The target is the antitoxin Xre/MbcA/ParS-like toxin-binding domain-containing protein from Limnobacter.

Target sequence: MHFSQFSELATELGLSQITLLSWTGINKGALNSARRRGAFTGDNSNLLTGIQFMLNTIKAASLSSDAVNFDHGRWLSSWMEEPNPALGYLDPKELLNTYDGQAKVLNLLCAILHGVYQ

Starting binder: SSSSSSLSVAVREAISIFREFVAAGSAADDDDDDDEVEYLAERLRAAMDRIDREIERRAREQQ

Folding the sequences together gives this model.
Amino acid sequence: MHFSQFSELATELGLSQITLLSWTGINKGALNSARRRGAFTGDNSNLLTGIQFMLNTIKAASLSSDAVNFDHGRWLSSWMEEPNPALGYLDPKELLNTYDGQAKVLNLLCAILHGVYQ
Amino acid sequence: SSSSSSLSVAVREAISIFREFVAAGSAADDDDDDDEVEYLAERLRAAMDRIDREIERRAREQQ
């Protein structure tokens, strides 16, 4: 993931860069390295790509439903930060630092969208 | 109805690719596994680009 894409993702979600990194477990050293090199690599890039895809899915869903003209990023970040009964009252953001956790979060997002893309 | 729309098809394809991507990432243990995850990440980025193009196309048509 290019560093500019990461910066835009944080802005769209209404998060600081440090807060978005905390969701993926990416440390500050990796942030500084990505800023210097221009991109995240490896698992760090992959986990950030997964979050970007979740936002992309929400944007697409709003065009296909009556729920239009809402702030996709703010909704998604607020949803990520609130306890979820389907997760035993964990916040969805706590699952984003693993691939299996991201799979679970996407499945919850798809359920909220009433299978619009099933 | 958007049940047959190209946006809906693009999103369903992307979700399928995402599930392969996270399964491969979860199972990765060596350099060959890491190459598989990178390949699926490239496929996912391409699928996301298709979604973005479909979103832009719909926005133009709705003006």
């Amino acid at each position: 993931m290019h560093f500019s894409q990461f910066s835009e993702l944080a802005t769209e979600l209404g998060l600081s860069q440090i807060t978005l990194l905390s969701w993926t477990g990416i440390n500050k050293g990796a942030l500084n390295s990505a800023r210097r090199r221009g991109a995240f690599t490896g698992d760090n890039s992959n986990l950030l790509t997964g979050i970007q895809f979740m936002l992309n899915t929400i944007k697409a869903a709003s065009l296909s439903s009556d729920a239009v003209n809402f702030d996709h990023g703010r909704w998604l970040s607020s949803w990520m930060e609130e306890p979820n009964p389907a997760l035993g009252y964990l916040d969805p953001k706590e699952l984003l630092n693993t691939y299996d956790g991201q799979a679970k979060v996407l499945n919850l997002l798809c359920a909220i969208l009433h299978g619009v893309y099933q | 109805s958007s049940s047959s729309s190209s946006l809906s098809v693009a999103v369903r394809e992307a979700i399928s690719i995402f599930r392969e991507f996270v399964a491969a990432g979860s199972a990765a243990d060596d350099d060959d596994d890491d190459d598989e995850v990178e390949y699926l990440a490239e496929r996912l980025r391409a699928a996301m680009d298709r979604i973005d193009r479909e979103i832009e196309r719909r926005a133009r048509e709705q003006q």

Every structure and outcome here is a computed prediction, and none is a laboratory measurement.

## Design 1: position 21

The mutation is F to Y at position 21, in the binder's first helix, where the phenylalanine rests against target N46. On this prediction, it would make binding much weaker than the starting design's. The tyrosine keeps that contact, hydrogen bonds to the N46 backbone and reaches target Y99. These added contacts do not explain the loss.

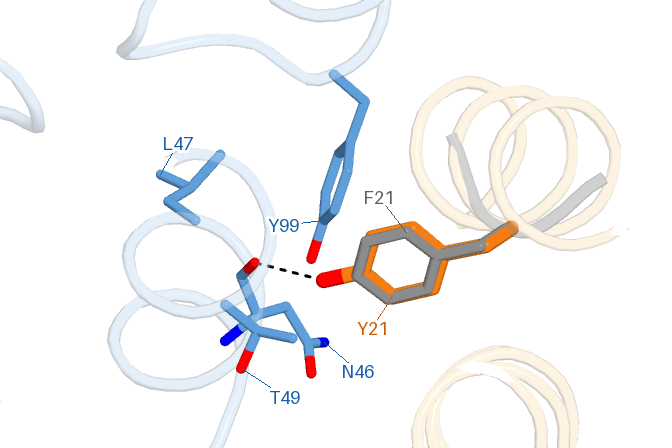
F to Y at position 21 near target N46 and Y99, with the old side chain gray, the new one orange and target residues blue. Each close-up shows one of several predicted models, with close polar atoms joined by dashes; some don't hold up in repeat predictions, and the text doesn't count them.

## Design 2: position 48

In the binder's second helix, M48 lies against target Q52 and F53. Predicted affinity after M to N at position 48 stands far below that of the best design so far, still the starting sequence. The asparagine keeps F53 and hydrogen bonds to target N56, but loses Q52. A short polar amide is probably a poor substitute for methionine beside an aromatic ring.

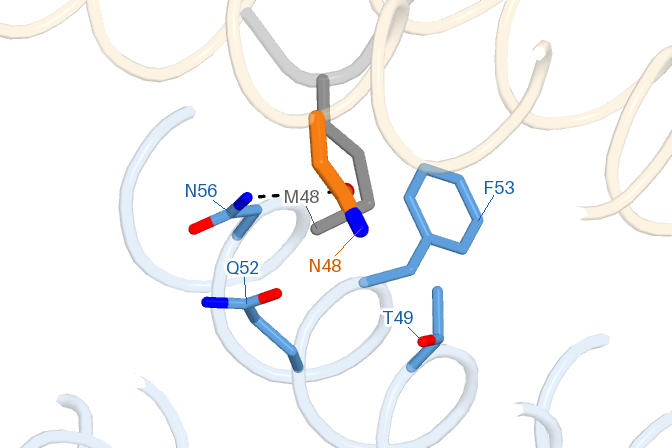
M to N at position 48, with target Q52, F53 and N56.

## Design 3: positions 26 and 55

This design combines S to H at position 26 with I to Y at position 55. Binder S26 hydrogen bonds to target D100, and binder I55 sits against target K59, A60 and L63. The predicted result is a steep decline in affinity. The complex cannot be modelled reliably, so although either larger side chain might crowd its site, neither can be singled out.

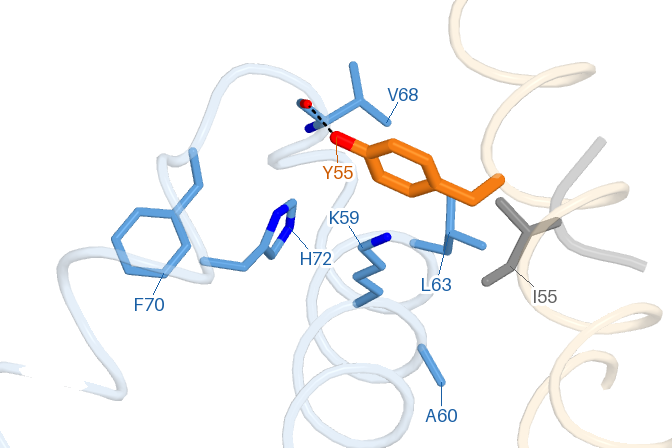
I to Y at position 55, with target K59, A60 and L63.

## Design 4: position 25

Binder G25, in the first helix, only grazes target Y99. Carrying G to L at position 25, the binder is predicted to underperform the best design so far by a wide margin. No dependable binding arrangement emerges. There may be too little room here for a bulky side chain.

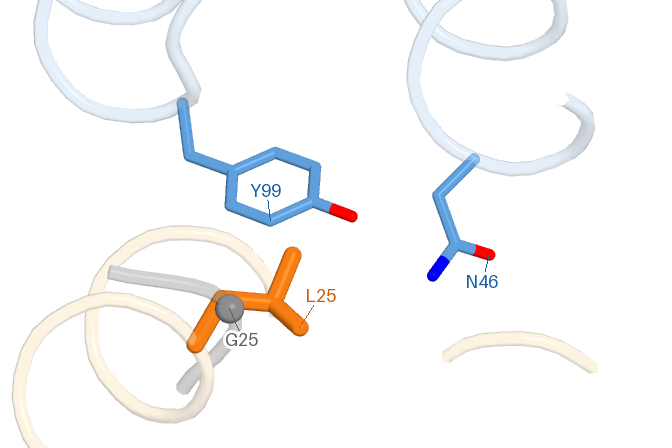
G to L at position 25, with target N46 and Y99.

## Design 5: positions 18 and 22

The mutations are F to L at position 18 and V to A at position 22. Binder F18 contacts target G50, F53, Q102 and L106, while binder V22 contacts target Y99 and A103. This variant is expected to bind more weakly than the best design so far.

The binder shifts, leaving its L18 on target Q102 and A103 and its A22 on target Y99 and D100. Binder I15 loses target F53, and binder R19 loses its hydrogen bond to target N107. Shrinking both side chains plausibly leaves the interface underfilled, though their shares cannot be separated.

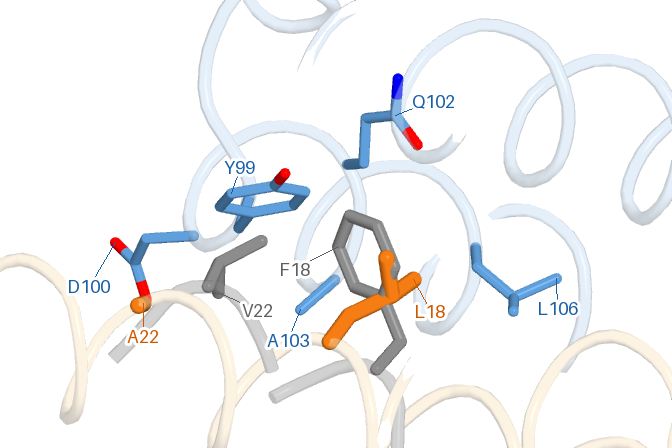
F to L at position 18 and V to A at position 22, with the old binder laid onto the new pose near target Y99, Q102 and L106.

## Design 6: positions 22 and 55

Here V to M at position 22 joins I to M at position 55. The valine touches target Y99 and A103, and the isoleucine touches target K59, A60 and L63. On this prediction, the pair would make binding stronger, and both mutations are carried forward.

Binder M22 keeps Y99 and trades A103 for Q102, while binder M55 keeps the isoleucine's partners. Long, flexible methionines may fit these surfaces better than branched side chains, but the gain belongs to the pair.

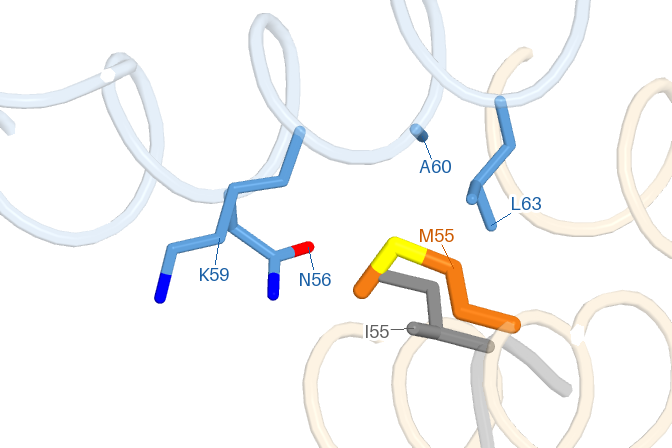
I to M at position 55, with target K59, A60 and L63.

## Design 7: position 45

Binder R45, in the second helix, just brushes target T49. Predicted affinity after R to E at position 45 stands about level with that of the best design so far, and the arginine stays. The glutamate makes the same faint contact, which suggests that charge matters little at this edge.

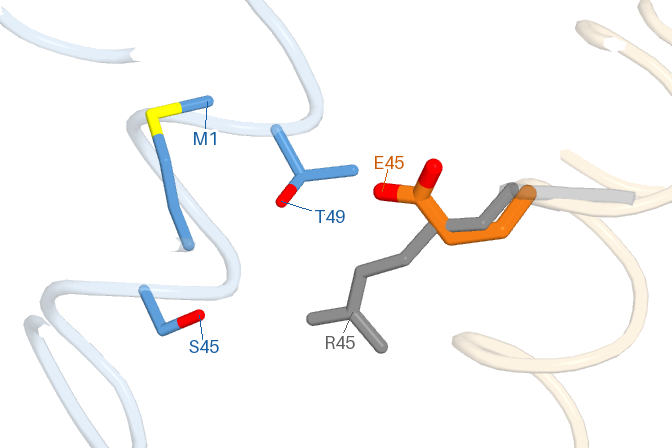
R to E at position 45, with target S45 and T49.

## Design 8: position 48

M to N at position 48 is now made alongside the methionines at 22 and 55, again replacing a residue that lies on target Q52 and F53. The prediction is a sharp drop in affinity. The asparagine hydrogen bonds to target N56 but loses both former partners. Binder R58 gains a salt bridge to target D66 and a hydrogen bond to the backbone of target L63, apparently too little to replace the lost packing.

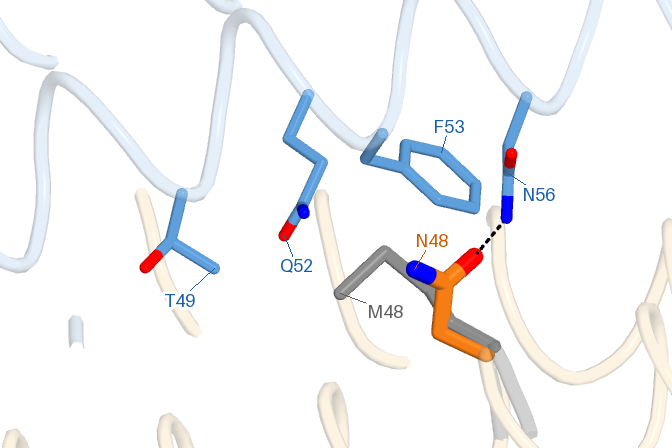
M to N at position 48, with target Q52, F53 and N56.

## Design 9: position 55

Binder M55 spans target K59, A60 and L63. With M to L at position 55, the binder is predicted to underperform the best design so far. The leucine retains only L63. Hydrophobicity alone therefore seems insufficient here, and the side chain's shape probably determines how much of the patch it covers.

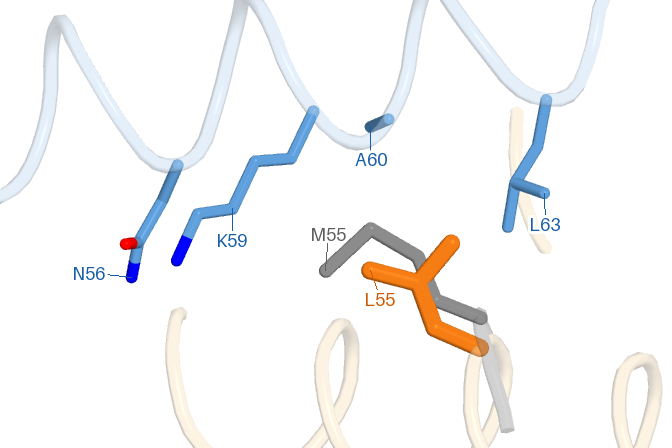
M to L at position 55, with target K59, A60 and L63.

## Design 10: positions 7 and 21

The first helix receives L to W at position 7 and F to M at position 21. Binder L7 lightly touches target A60, and binder F21 rests on target N46. This variant is expected to bind more weakly than the best design so far. The tryptophan settles against A60, while the methionine only skims target N46 and Y99. Losing the ring at 21 could be the cost, but neither mutation is tested alone.

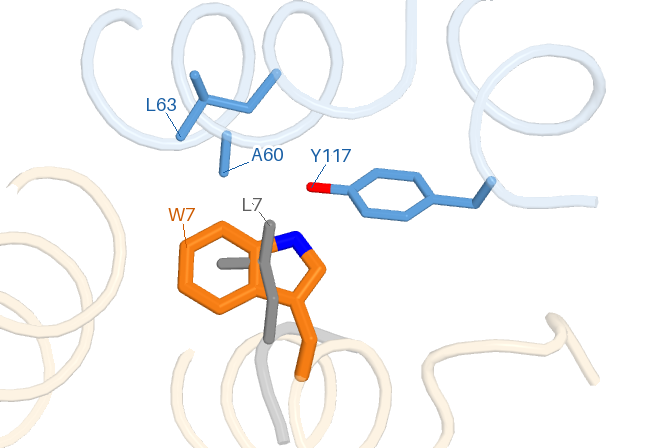
L to W at position 7, with target A60, L63 and Y117.

## Design 11: position 4

The mutation is S to L at position 4, in a binder loop with no consistent target contact. On this prediction, it would leave binding about the same, and it is not kept. The leucine finds no stable partner either, so its hydrophobic surface probably goes unused.

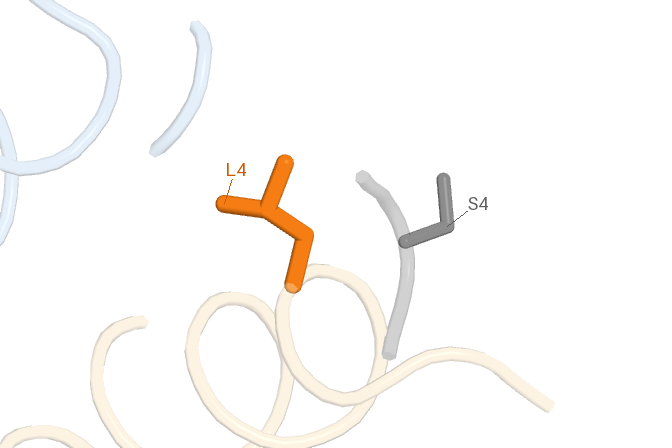
S to L at position 4, with the old binder laid onto the new pose and no target residue near enough to draw.

## Design 12: positions 15 and 48

This design pairs I to T at position 15 with M to N at position 48. Binder I15 contacts target F53 and C110, and binder M48 contacts target Q52 and F53. Predicted affinity stands far below that of the best design so far.

The threonine only grazes target F53, L106 and C110, and the asparagine retains just F53. Both put polar groups by the ring, but the asparagine alone already brings a large predicted loss, so the threonine's effect is unclear.

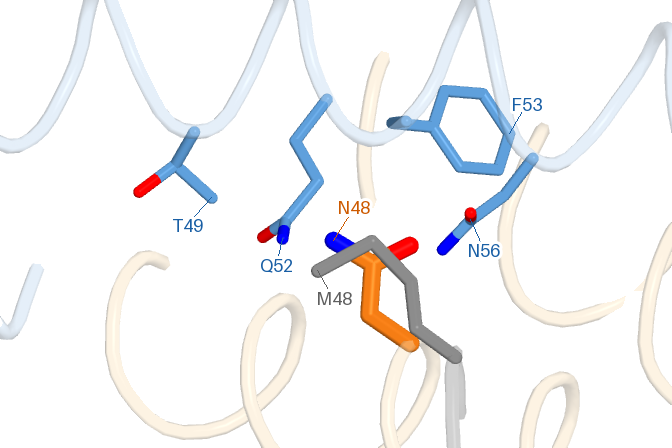
M to N at position 48, with target Q52, F53 and N56.

## Design 13: positions 11 and 18

The mutations are V to W at position 11 and F to M at position 18. Binder V11 touches target Y117, and binder F18 sits among target G50, F53, Q102 and L106. Affinity is predicted to fall heavily. With no trustworthy model of the complex, added bulk at 11 and the missing ring at 18 both remain possible causes.

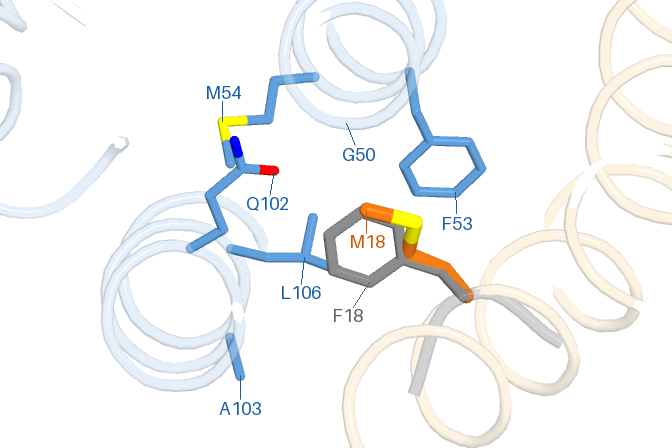
F to M at position 18, with target G50, F53, Q102 and L106.

## Design 14: position 14

Binder A14, in the first helix, sits against target F53. Carrying A to G at position 14, the binder is predicted to outperform the best design so far, and the glycine is carried forward. It hardly touches F53, but binder F18 now also reaches target M54. Glycine usually destabilizes a helix, yet removing the methyl group may let this one settle closer to the target.

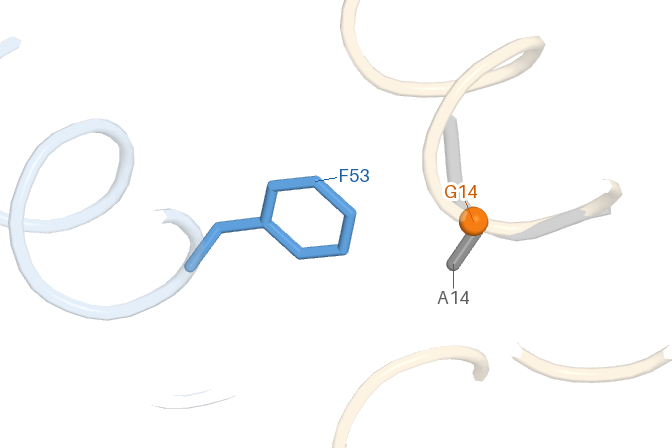
A to G at position 14, with target F53.

## Design 15: positions 22 and 48

M to K at position 22 accompanies M to N at position 48. Binder M22 contacts target Y99 and Q102, and binder M48 now covers target Q52, F53 and N56. This variant is expected to bind much more weakly than the best design so far.

The lysine keeps the methionine's partners and hydrogen bonds to target Q102 and the backbone of target N46. The asparagine touches F53 and hydrogen bonds to N56, but loses Q52. The new bonds may not repay the cost of taking polar groups out of water.

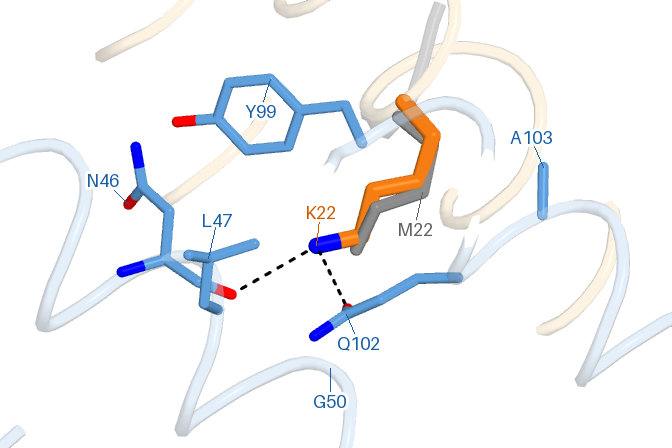
M to K at position 22, with target N46, Y99 and Q102.

## Design 16: position 48

M to N at position 48 is made alone in the glycine-bearing binder, replacing the methionine on target Q52, F53 and N56. On this prediction, it would make binding weaker.

The asparagine keeps Q52 and F53 and hydrogen bonds to N56 and the backbone of target T49, while binder D52 loses its bond to N56. Polar contacts again seem not to replace methionine's nonpolar bulk. The decline is milder than in design 15, suggesting that the lysine there adds its own penalty.

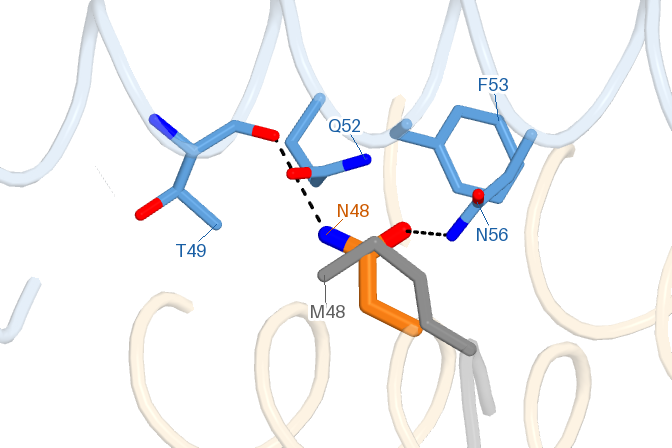
M to N at position 48, with target T49, Q52, F53 and N56.

## Design 17: positions 4 and 48

This design combines S to L at position 4, where the serine has no lasting target contact, with M to N at position 48, where the methionine covers target Q52, F53 and N56. Predicted affinity stands below that of the best design so far. The leucine merely brushes target S64. The asparagine keeps F53 and forms the same hydrogen bonds as in design 16, but loses Q52. The similar outcome points to position 48 as the likely cause.

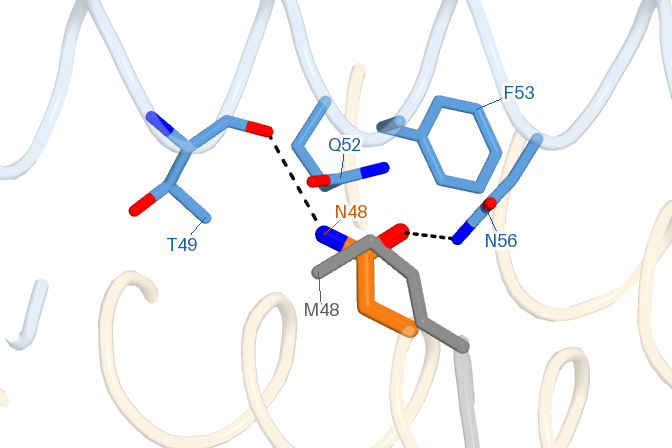
M to N at position 48, with target T49, Q52, F53 and N56.

## Design 18: positions 18 and 44

The mutations are F to W at position 18 and L to I at position 44. Binder F18 contacts target G50, F53, M54, Q102 and L106, and binder L44 also leans on F53. The prediction is a large decline in affinity. The binder cannot be placed with confidence. Tryptophan may overfill the site, or isoleucine may fit poorly against F53.

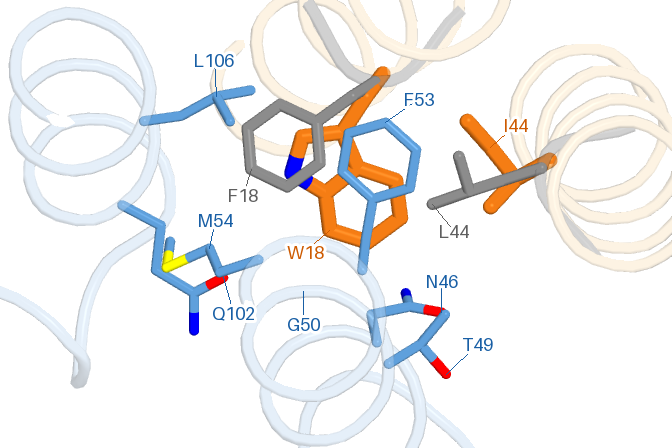
F to W at position 18 and L to I at position 44, with target G50, F53, M54 and L106.

## What the predictions favor

The best overall is design 14, which carries A to G at position 14, V to M at position 22 and I to M at position 55. It is predicted to bind far more strongly than the starting design, with a confidently modelled interface.

Final binder: SSSSSSLSVAVREGISIFREFMAAGSAADDDDDDDEVEYLAERLRAAMDRIDREMERRAREQQ

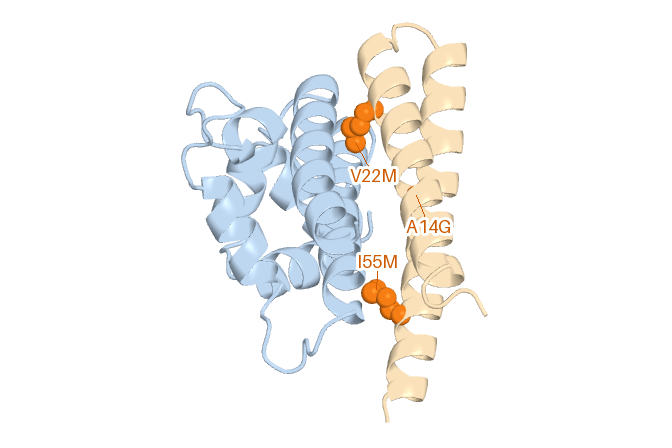
The final complex, with the target pale blue, the binder pale orange and side chains that differ from the start as orange spheres.

The predictions favor nonpolar side chains around target F53, supplied by binder I15, F18, L44 and M48, with glycine leaving room at 14. Methionine at 48 consistently beats asparagine. Phenylalanine at 18 looks worth keeping, although every replacement comes with a second mutation.

On the flanks, they favor binder M22 against target Y99 and Q102, binder M55 across target K59, A60 and L63, and binder F21 against target N46. The final model also retains hydrogen bonds from binder R19, S26 and D52 to target N107, D100 and N56, respectively. Binder positions 4 and 45 appear indifferent to the changes tried.

The predictions argue against leucine at binder positions 25 and 55, tyrosine at 21, and trading nonpolar packing for extra hydrogen bonds at 48 and probably at 22.